Reviewing a minibinder against a Haloferacales Nudix protein

Target, a Nudix hydrolase domain-containing protein or one domain of it: MSRPPTLTFAAGGLLHRDDGRLCLVHRPRYGDWSLPKGKLEPGETLVETAVREVREETRCAVDCGGFAGRYEYRVPDDAGTRSGPKGVFLWHMRVADERPFEPDGEVDARRWVTPAEALDRLTYETERALVRRAFELND

Starting binder, 74 residues: SPEEDVERPAKELIGLVEGARTARARRAAREAVKRLIEFLEGYLRDNAGQASFLLTQTIRRAVRALRRVLREYP

The two are predicted to dock like this:
């Protein structure tokens, strides 16, 4: 029996360094620059997922702030994974401790950029739009 | 389950609207509610005839609850 595409939810963060720069991560699987985020796990709240994934992907201890917003996109085809729509929930976070970055199979680079630079560097318009919304009032 | 994967994010987002302590936080959460409604309604449109009855009803209940929180917390 054919099943409909899976609805997928993820959470992550706009991770701010003290100089106002945001953390972007590079994902080798997609060859892209993106905000740090990951899928919900059983028993986690959205904010718990957001904190865990940002810590894992950026190698930073973080202080979680307020909810920043939501965006959506479709998951690209992947071996062994059905494609489907994905929703992403983000929180503002601040770096509590920045540790040395070690690449892994999911994330192989970390970059600190201004919000303006993020609009140039982020691969996906939905993430650029979220950043634009989150920071327009702070110009 | 697919039903819980809809219900949990919807419930948590409603809680973010209800519990917002600043106008900025409430605006962000309310916008996310609007986006989640569109996302869920789009899913039903794109998958008419494929989604189970249970999932369809779960999505409709979630959308009703999401719309209610927008009315109650303008």
């Amino acid at each position: 029996m054919s099943r409909p595409p899976t609805l997928t939810f993820a959470a992550g963060g706009l991770l701010h360094r003290d100089d106002g720069r945001l953390c972007l991560v590079h994902r080798p699987r997609y060859g892209d620059w993106s905000l740090p985020k990951g899928k919900l796990e059983p028993g986690e709240t959205l904010v718990e997922t957001a904190v865990r994934e940002v810590r894992e992907e950026t190698r930073c201890a973080v202080d979680c702030g307020g909810f920043a917003g939501r965006y959506e996109y479709r998951v690209p085809d992947d071996a062994g994974t059905r494609s489907g729509p994905k929703g992403v929930f983000l929180w503002h976070m601040r770096v509590a401790d920045e540790r040395p970055f070690e690449p892994d199979g999911e994330v192989d680079a970390r970059r600190w950029v201004t919000p303006a630079e993020a609009l140039d560097r982020l691969t996906y318009e939905t993430e650029r739009a979220l950043v634009r919304r989150a920071f327009e009032l702070n110009d | 389950s697919p039903e819980e994967d809809v219900e949990r994010p919807a419930k948590e987002l409603i809680g973010l609207v209800e519990g917002a302590r600043t106008a900025r936080a409430r605006r962000a959460a309310r916008e996310a509610v609007k986006r989640l409604i569109e996302f869920l309604e789009g899913y039903l449109r794109d998958n008419a005839g494929q989604a189970s009855f249970l999932l369809t009803q779960t999505i409709r209940r979630a959308v009703r609850a999401l719309r209610r929180v927008l009315r109650e917390y303008p």

The site centers on target strands bearing Phe9, Arg70, Glu72, Pro85, Phe89 and Trp91, bordered by Phe67, the N-terminal stretch from Pro4 to Leu7, and a loop leading into Leu46. The binder meets it mainly with its first two helices. All structures and outcomes here are computed by a model, and none comes from an experiment. Each variant is compared with the running best, initially the starting binder.

Leu16Ile + Leu36Lys is expected to reduce affinity greatly, and yields no reliable pose. Binder Leu16 in helix 1 rests on target Phe67 and Trp91, and binder Leu36 in helix 2 on target Phe9 and Arg70. Lysine would bring positive charge beside an arginine, a plausible cost, though the isoleucine may also contribute.

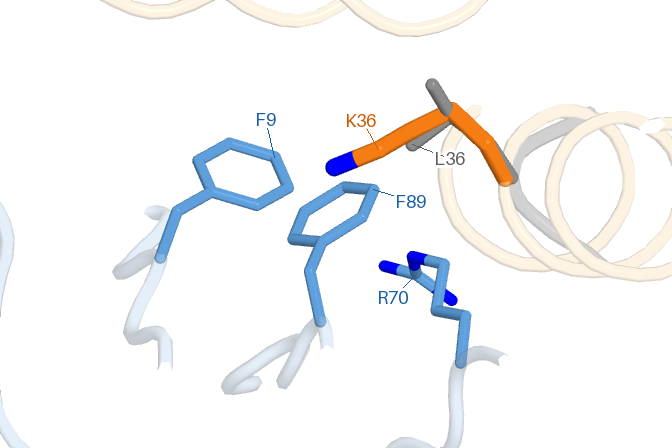
Leu36Lys near target Phe9, Arg70 and Phe89, laid onto the earlier pose, with the old side chain gray, the new orange and target residues blue. Dashes in these pictures mark polar contacts in a single prediction; the discussion ignores those that don't recur across predictions.

Glu12Gln + Ala32Asp is far less likely to bind, by the model, which again cannot place it with confidence. Binder Glu12 in helix 1 hydrogen-bonds to the backbone of target Leu46, and neutral glutamine may do this less well. Aspartate at binder position 32 in helix 2 would put charge against target Phe67. Either could be responsible.

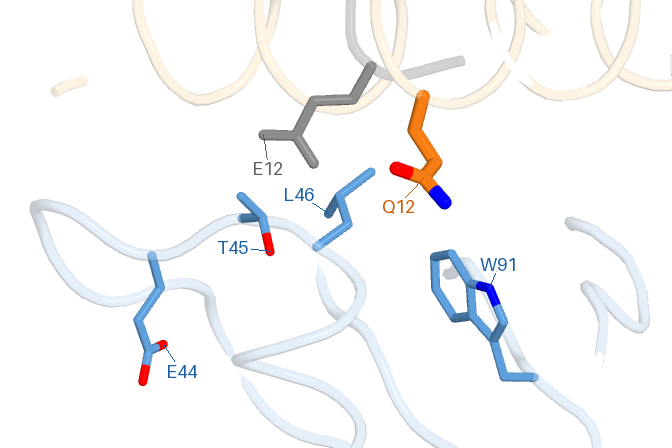
Glu12Gln beside target Glu44, Thr45, Leu46 and Trp91.

With Ala32Met + Asp46Ser, the modelled interface deteriorates. Methionine keeps target Phe67 but trades Arg70 for Trp91, while binder Leu13 loses target Phe67 and Phe89. Further along helix 2, serine gives up the salt bridge between binder Asp46 and target Arg74. The costs of added bulk and lost charge cannot be separated.

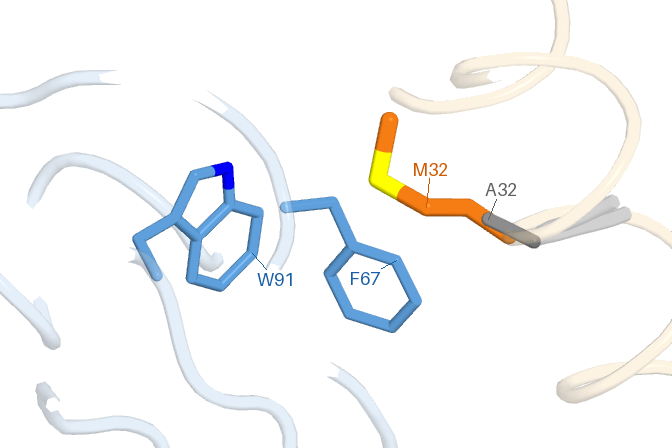
Ala32Met beside target Phe67 and Trp91, with the old binder laid onto the new pose.

Val6Thr is about level by the score. This helix 1 residue only brushes target Leu7, and the similarly shaped threonine brushes Leu7 and Phe9, so little seems to be at stake.

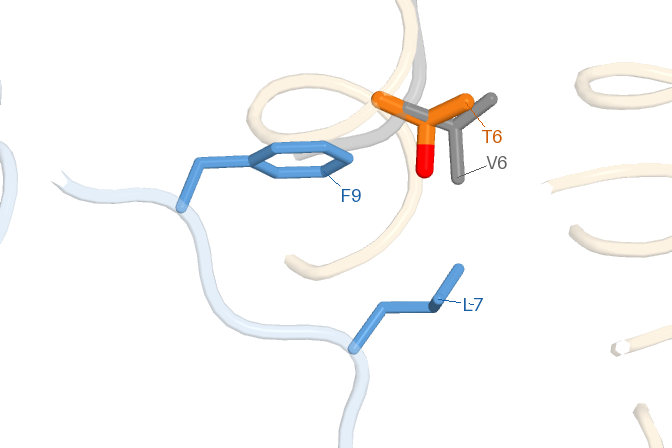
Val6Thr near target Leu7 and Phe9.

Phe39Leu is expected to reduce affinity. From helix 2, the binder's ring lies among target Leu7, Phe9, Arg70, Glu72, Pro85 and Lys86, whereas leucine keeps only Leu7. Greasiness alone appears insufficient, since the broad ring spans a surface that leucine cannot.

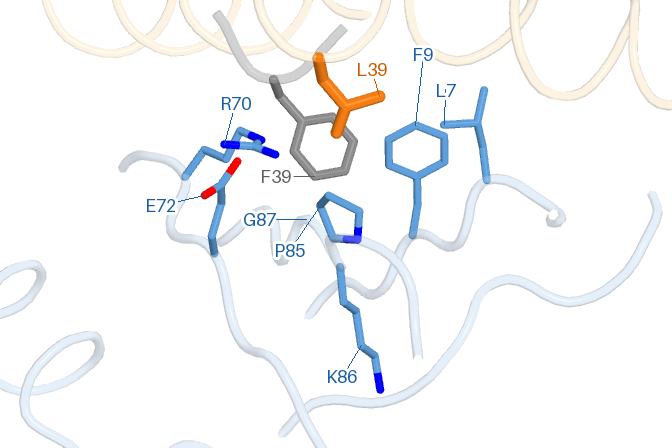
Phe39Leu among target Leu7, Phe9, Arg70, Glu72, Pro85, Lys86 and Gly87.

Tyr43Ile makes the modelled interface deteriorate sharply. Binder Tyr43, also in helix 2, sits against target Leu7 and Pro85 and hydrogen-bonds to the backbone of Pro5. Isoleucine touches target Pro5 and Leu7 but loses Pro85 and the hydrogen bond, suggesting that the ring's reach, its hydroxyl or both are needed.

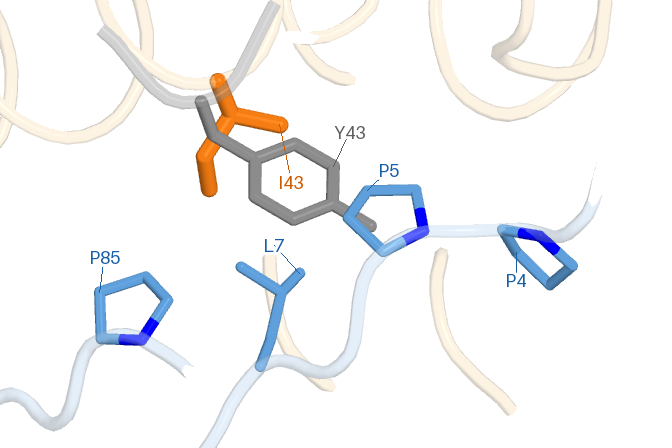
Tyr43Ile beside target Pro4, Pro5, Leu7 and Pro85.

Leu36Asn + Tyr43Leu is far inferior by the score. Asparagine gains a hydrogen bond to target Arg70 but leaves Phe9, and the new leucine holds only target Leu7. The added polar contact evidently does not offset the combined losses.

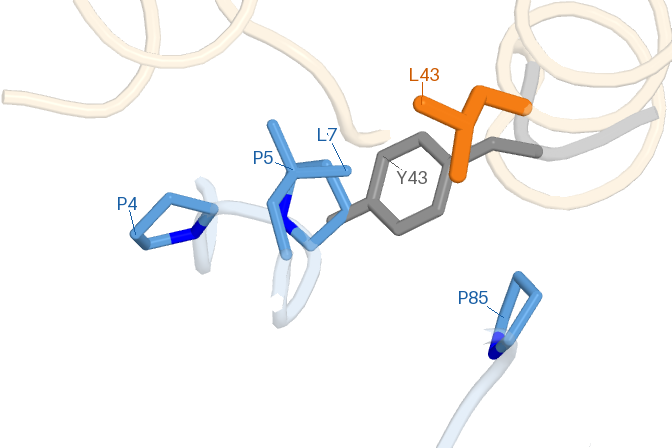
Tyr43Leu, made together with Leu36Asn, beside target Pro4, Pro5, Leu7 and Pro85.

Tyr43Leu alone is much less likely to bind, by the model, and has no dependable pose. Removing the tyrosine, with its bond to target Pro5, is thus enough for a large penalty, which leaves the asparagine's effect in the previous pair unknown.

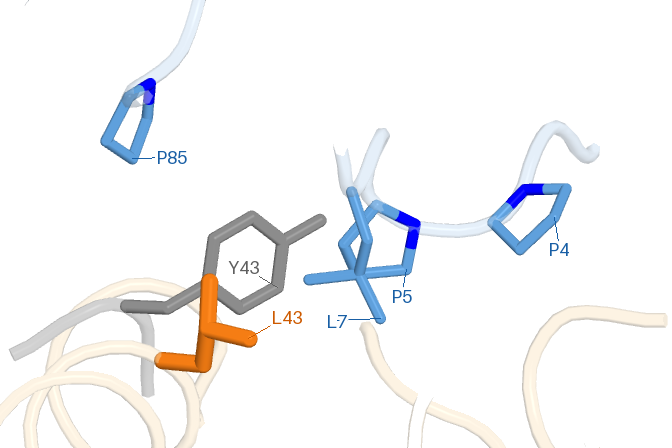
Tyr43Leu alone near target Pro4, Pro5, Leu7 and Pro85.

Ile59Tyr is expected to reduce affinity substantially. Binder Ile59 in helix 3 only grazes target Leu7, and tyrosine grazes Pro5 instead. The pose moves, and binder Leu13 and Ala32 both lose target Phe67. So slight an original contact hardly explains this; the larger ring may disturb how the binder's helices fit together.

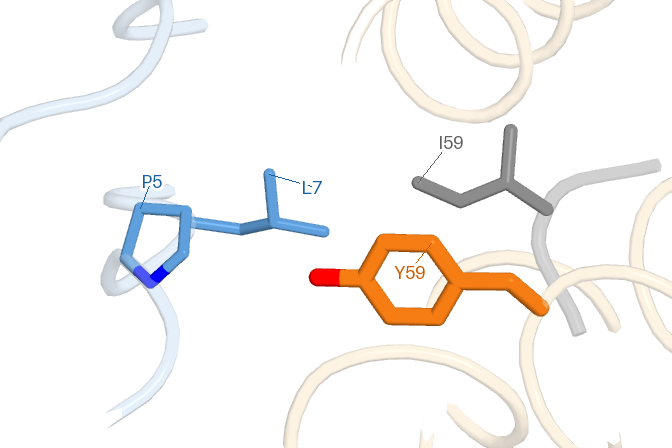
Ile59Tyr near target Pro5 and Leu7.

Arg8Lys leaves predicted affinity essentially unchanged. The helix 1 arginine skims the target loop from Leu40 to Glu44. Lysine keeps the positive charge beside this acidic loop, meets target Leu40 and hydrogen-bonds to the Glu44 backbone, without a net gain.

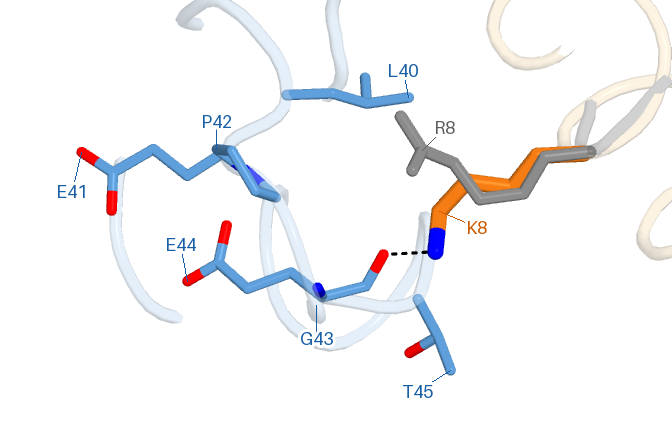
Arg8Lys along the target loop from Leu40 to Thr45.

Ala51Trp is inferior by the score. Alanine, in the binder loop after helix 2, has only glancing contact with target Pro4, while tryptophan lies against Pro4 and Pro5. Aromatic rings often suit prolines, so the contacts do not explain the decline.

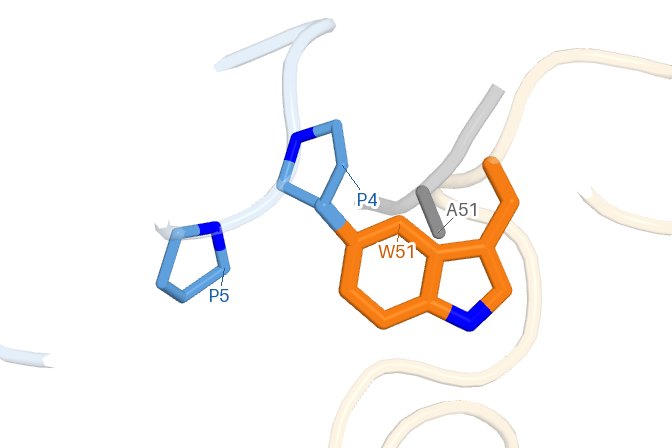
Ala51Trp beside target Pro4 and Pro5.

With Glu31Gln, the modelled interface holds steady. The helix 2 glutamate has no lasting partner, and glutamine just reaches target Arg133. A new salt bridge from binder Arg27 to target Glu136, also seen with Val6Thr, again brings no evident benefit.

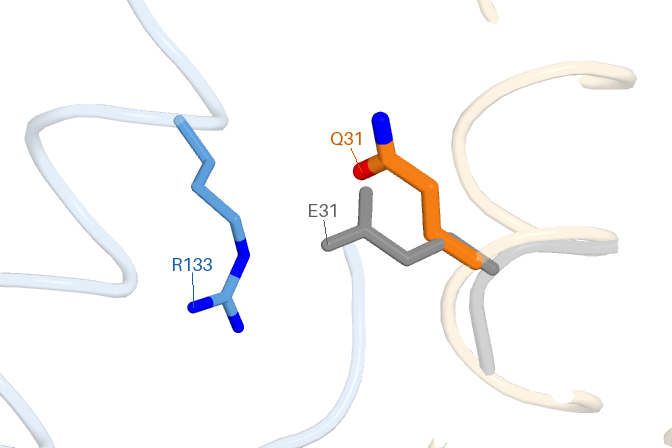
Glu31Gln near target Arg133.

Glu12Leu + Asn47Leu is far less likely to bind, by the model. Leucine at binder position 12 touches target Leu46 and Trp91 but cannot make glutamate's hydrogen bond to the Leu46 backbone. At the end of helix 2, the other leucine loosens asparagine's contact with target Pro4 and Pro5. Both variants lacking Glu12 fare badly, although neither isolates it.

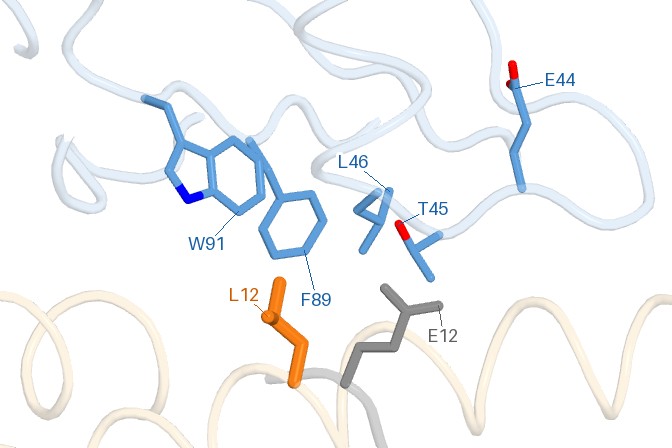
Glu12Leu beside target Glu44, Thr45, Leu46, Phe89 and Trp91.

Ile59Glu is far inferior by the score, with no trustworthy pose. Since a charged residue and a bulky aromatic both fare poorly despite little contact with target Leu7, the isoleucine probably supports the binder's own fold.

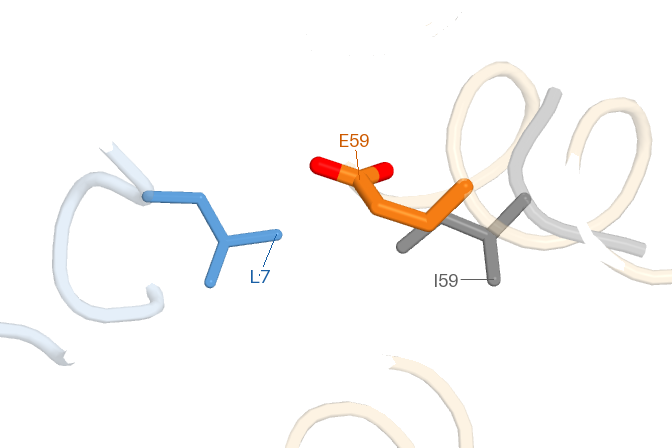
Ile59Glu near target Leu7.

Pro9Val + Ala62Val is expected to enhance affinity greatly and becomes the running best. Binder Val9 keeps target Phe9 and exchanges Phe89 for Leu46. Binder Asp5 and Val6 now also meet target Phe9, and Asp5 reaches Leu40, while binder Leu13 and Leu16 leave target Phe67. Replacing proline may let helix 1 form more regularly and settle against this hydrophobic patch. Position 62 in helix 3 has no steady target contact before or after, but could help internally, so the credit belongs to the pair. Both valines are carried forward.

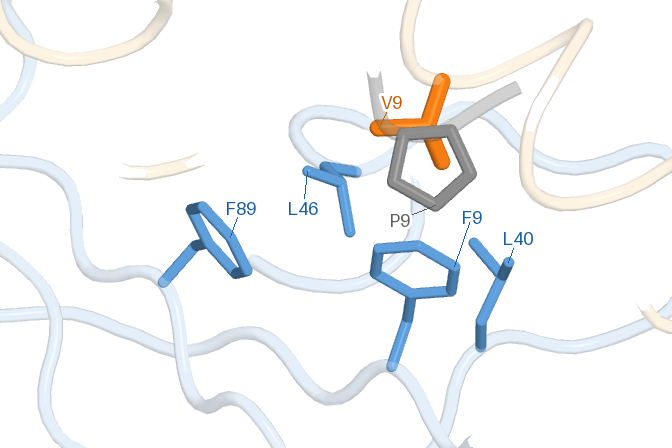
Pro9Val among target Phe9, Leu40, Leu46 and Phe89.

Tyr43Leu, on this new background, makes the modelled interface deteriorate severely. Leucine again retains only target Leu7, losing Pro5 and Pro85. The pose shifts, and binder Asp5 and Val6 come off target Phe9, so the tyrosine seems to help position even distant parts of the binder.

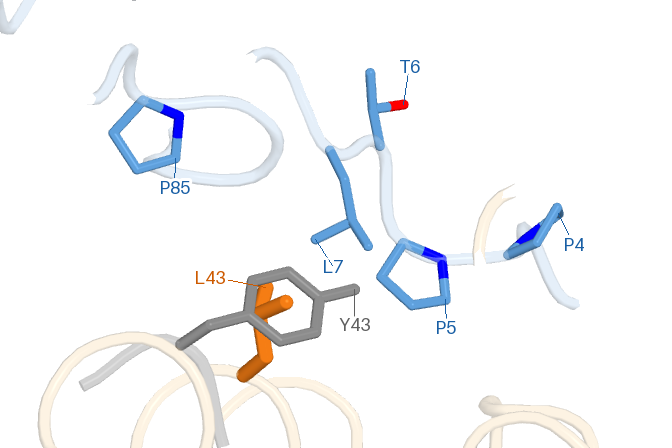
Tyr43Leu beside target Pro4, Pro5, Thr6, Leu7 and Pro85.

Gln50Tyr is expected to reduce affinity by a wide margin. In the running best, this binder loop glutamine hydrogen-bonds to target Arg82. Tyrosine loses that bond and merely skirts target Ser2 and Pro4, while binder Glu12 loses its bond to target Thr45. A slim polar side chain appears to suit this edge better.

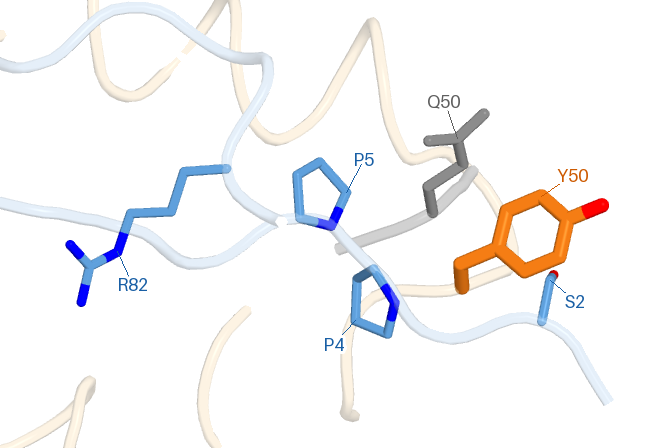
Gln50Tyr near target Ser2, Pro4, Pro5 and Arg82.

Arg8Glu + Phe39Leu is less likely to bind, by the model, and the pose changes. Binder Arg8 now contacts target Gly43 and hydrogen-bonds to the Glu44 backbone; glutamate loses both, perhaps repelled by the acidic loop. Leucine keeps only target Lys86 from the ring's broad footprint. Phe39Leu was already unfavorable alone, so the charge reversal's share is uncertain.

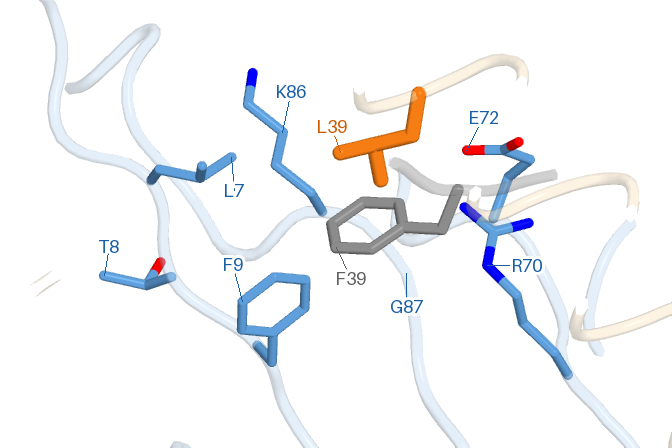
Phe39Leu among target Leu7, Thr8, Phe9, Arg70, Glu72, Lys86 and Gly87.

With Arg35Ser, the modelled interface improves, and the variant becomes the running best. Both residues at this helix 2 position touch target Phe67 and Arg70 and hydrogen-bond to Arg70 through the binder backbone. Elsewhere, binder Gln50 gains target Pro5. The contacts barely explain the gain, but serine may relieve crowding or repulsion near target Arg70 and Arg133.

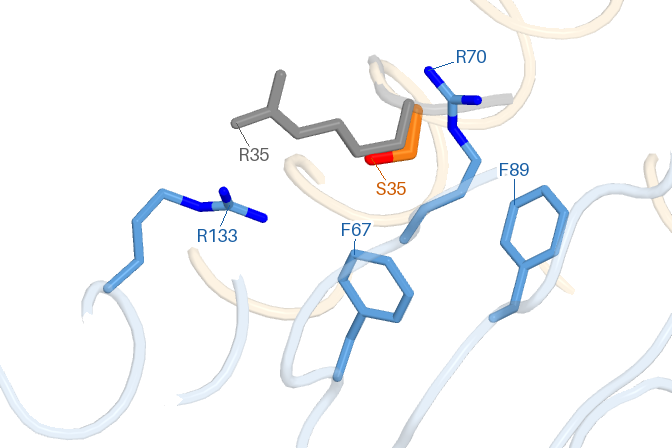
Arg35Ser near target Phe67, Arg70, Phe89 and Arg133.

The overall best carries Pro9Val + Arg35Ser + Ala62Val. It is far superior to the start by the score, and its predicted interface is confident.

Final binder: SPEEDVERVAKELIGLVEGARTARARRAAREAVKSLIEFLEGYLRDNAGQASFLLTQTIRRVVRALRRVLREYP

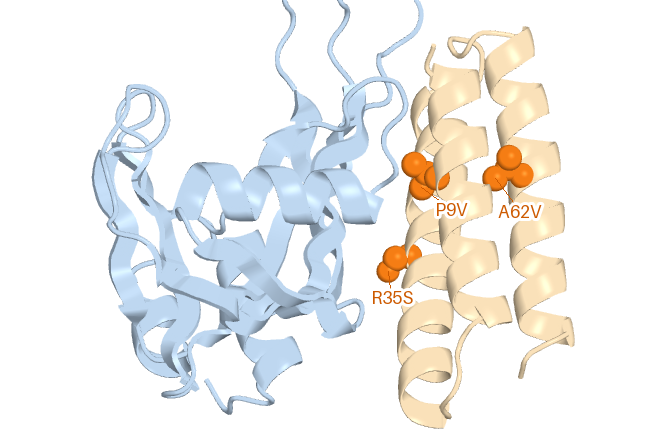
The final complex, with the target pale blue, the binder pale orange and the side chains that differ from the start as orange spheres.

The predictions favor a binder anchored by aromatic residues on helix 2: Phe39 spread across the target strands, and Tyr43 reaching target Leu7, Pro85 and the Pro5 backbone. On helix 1, they favor Val9 against target Phe9 and Leu46, tested only together with Val62, and either arginine or lysine at position 8. Binder Gln50 is worth keeping for its bond to target Arg82, and serine is preferred to arginine at position 35, beside target Arg70. Evidence from paired swaps, and therefore weaker, supports Glu12 for the target backbone at Leu46 and Val47, a small Ala32 against target Phe67, and a hydrophobic Leu36 against target Phe9 and Phe89. The model disfavors aliphatic replacements at binder positions 39 and 43, bulky aromatics at loop positions 50 and 51, and tyrosine or glutamate in place of Ile59.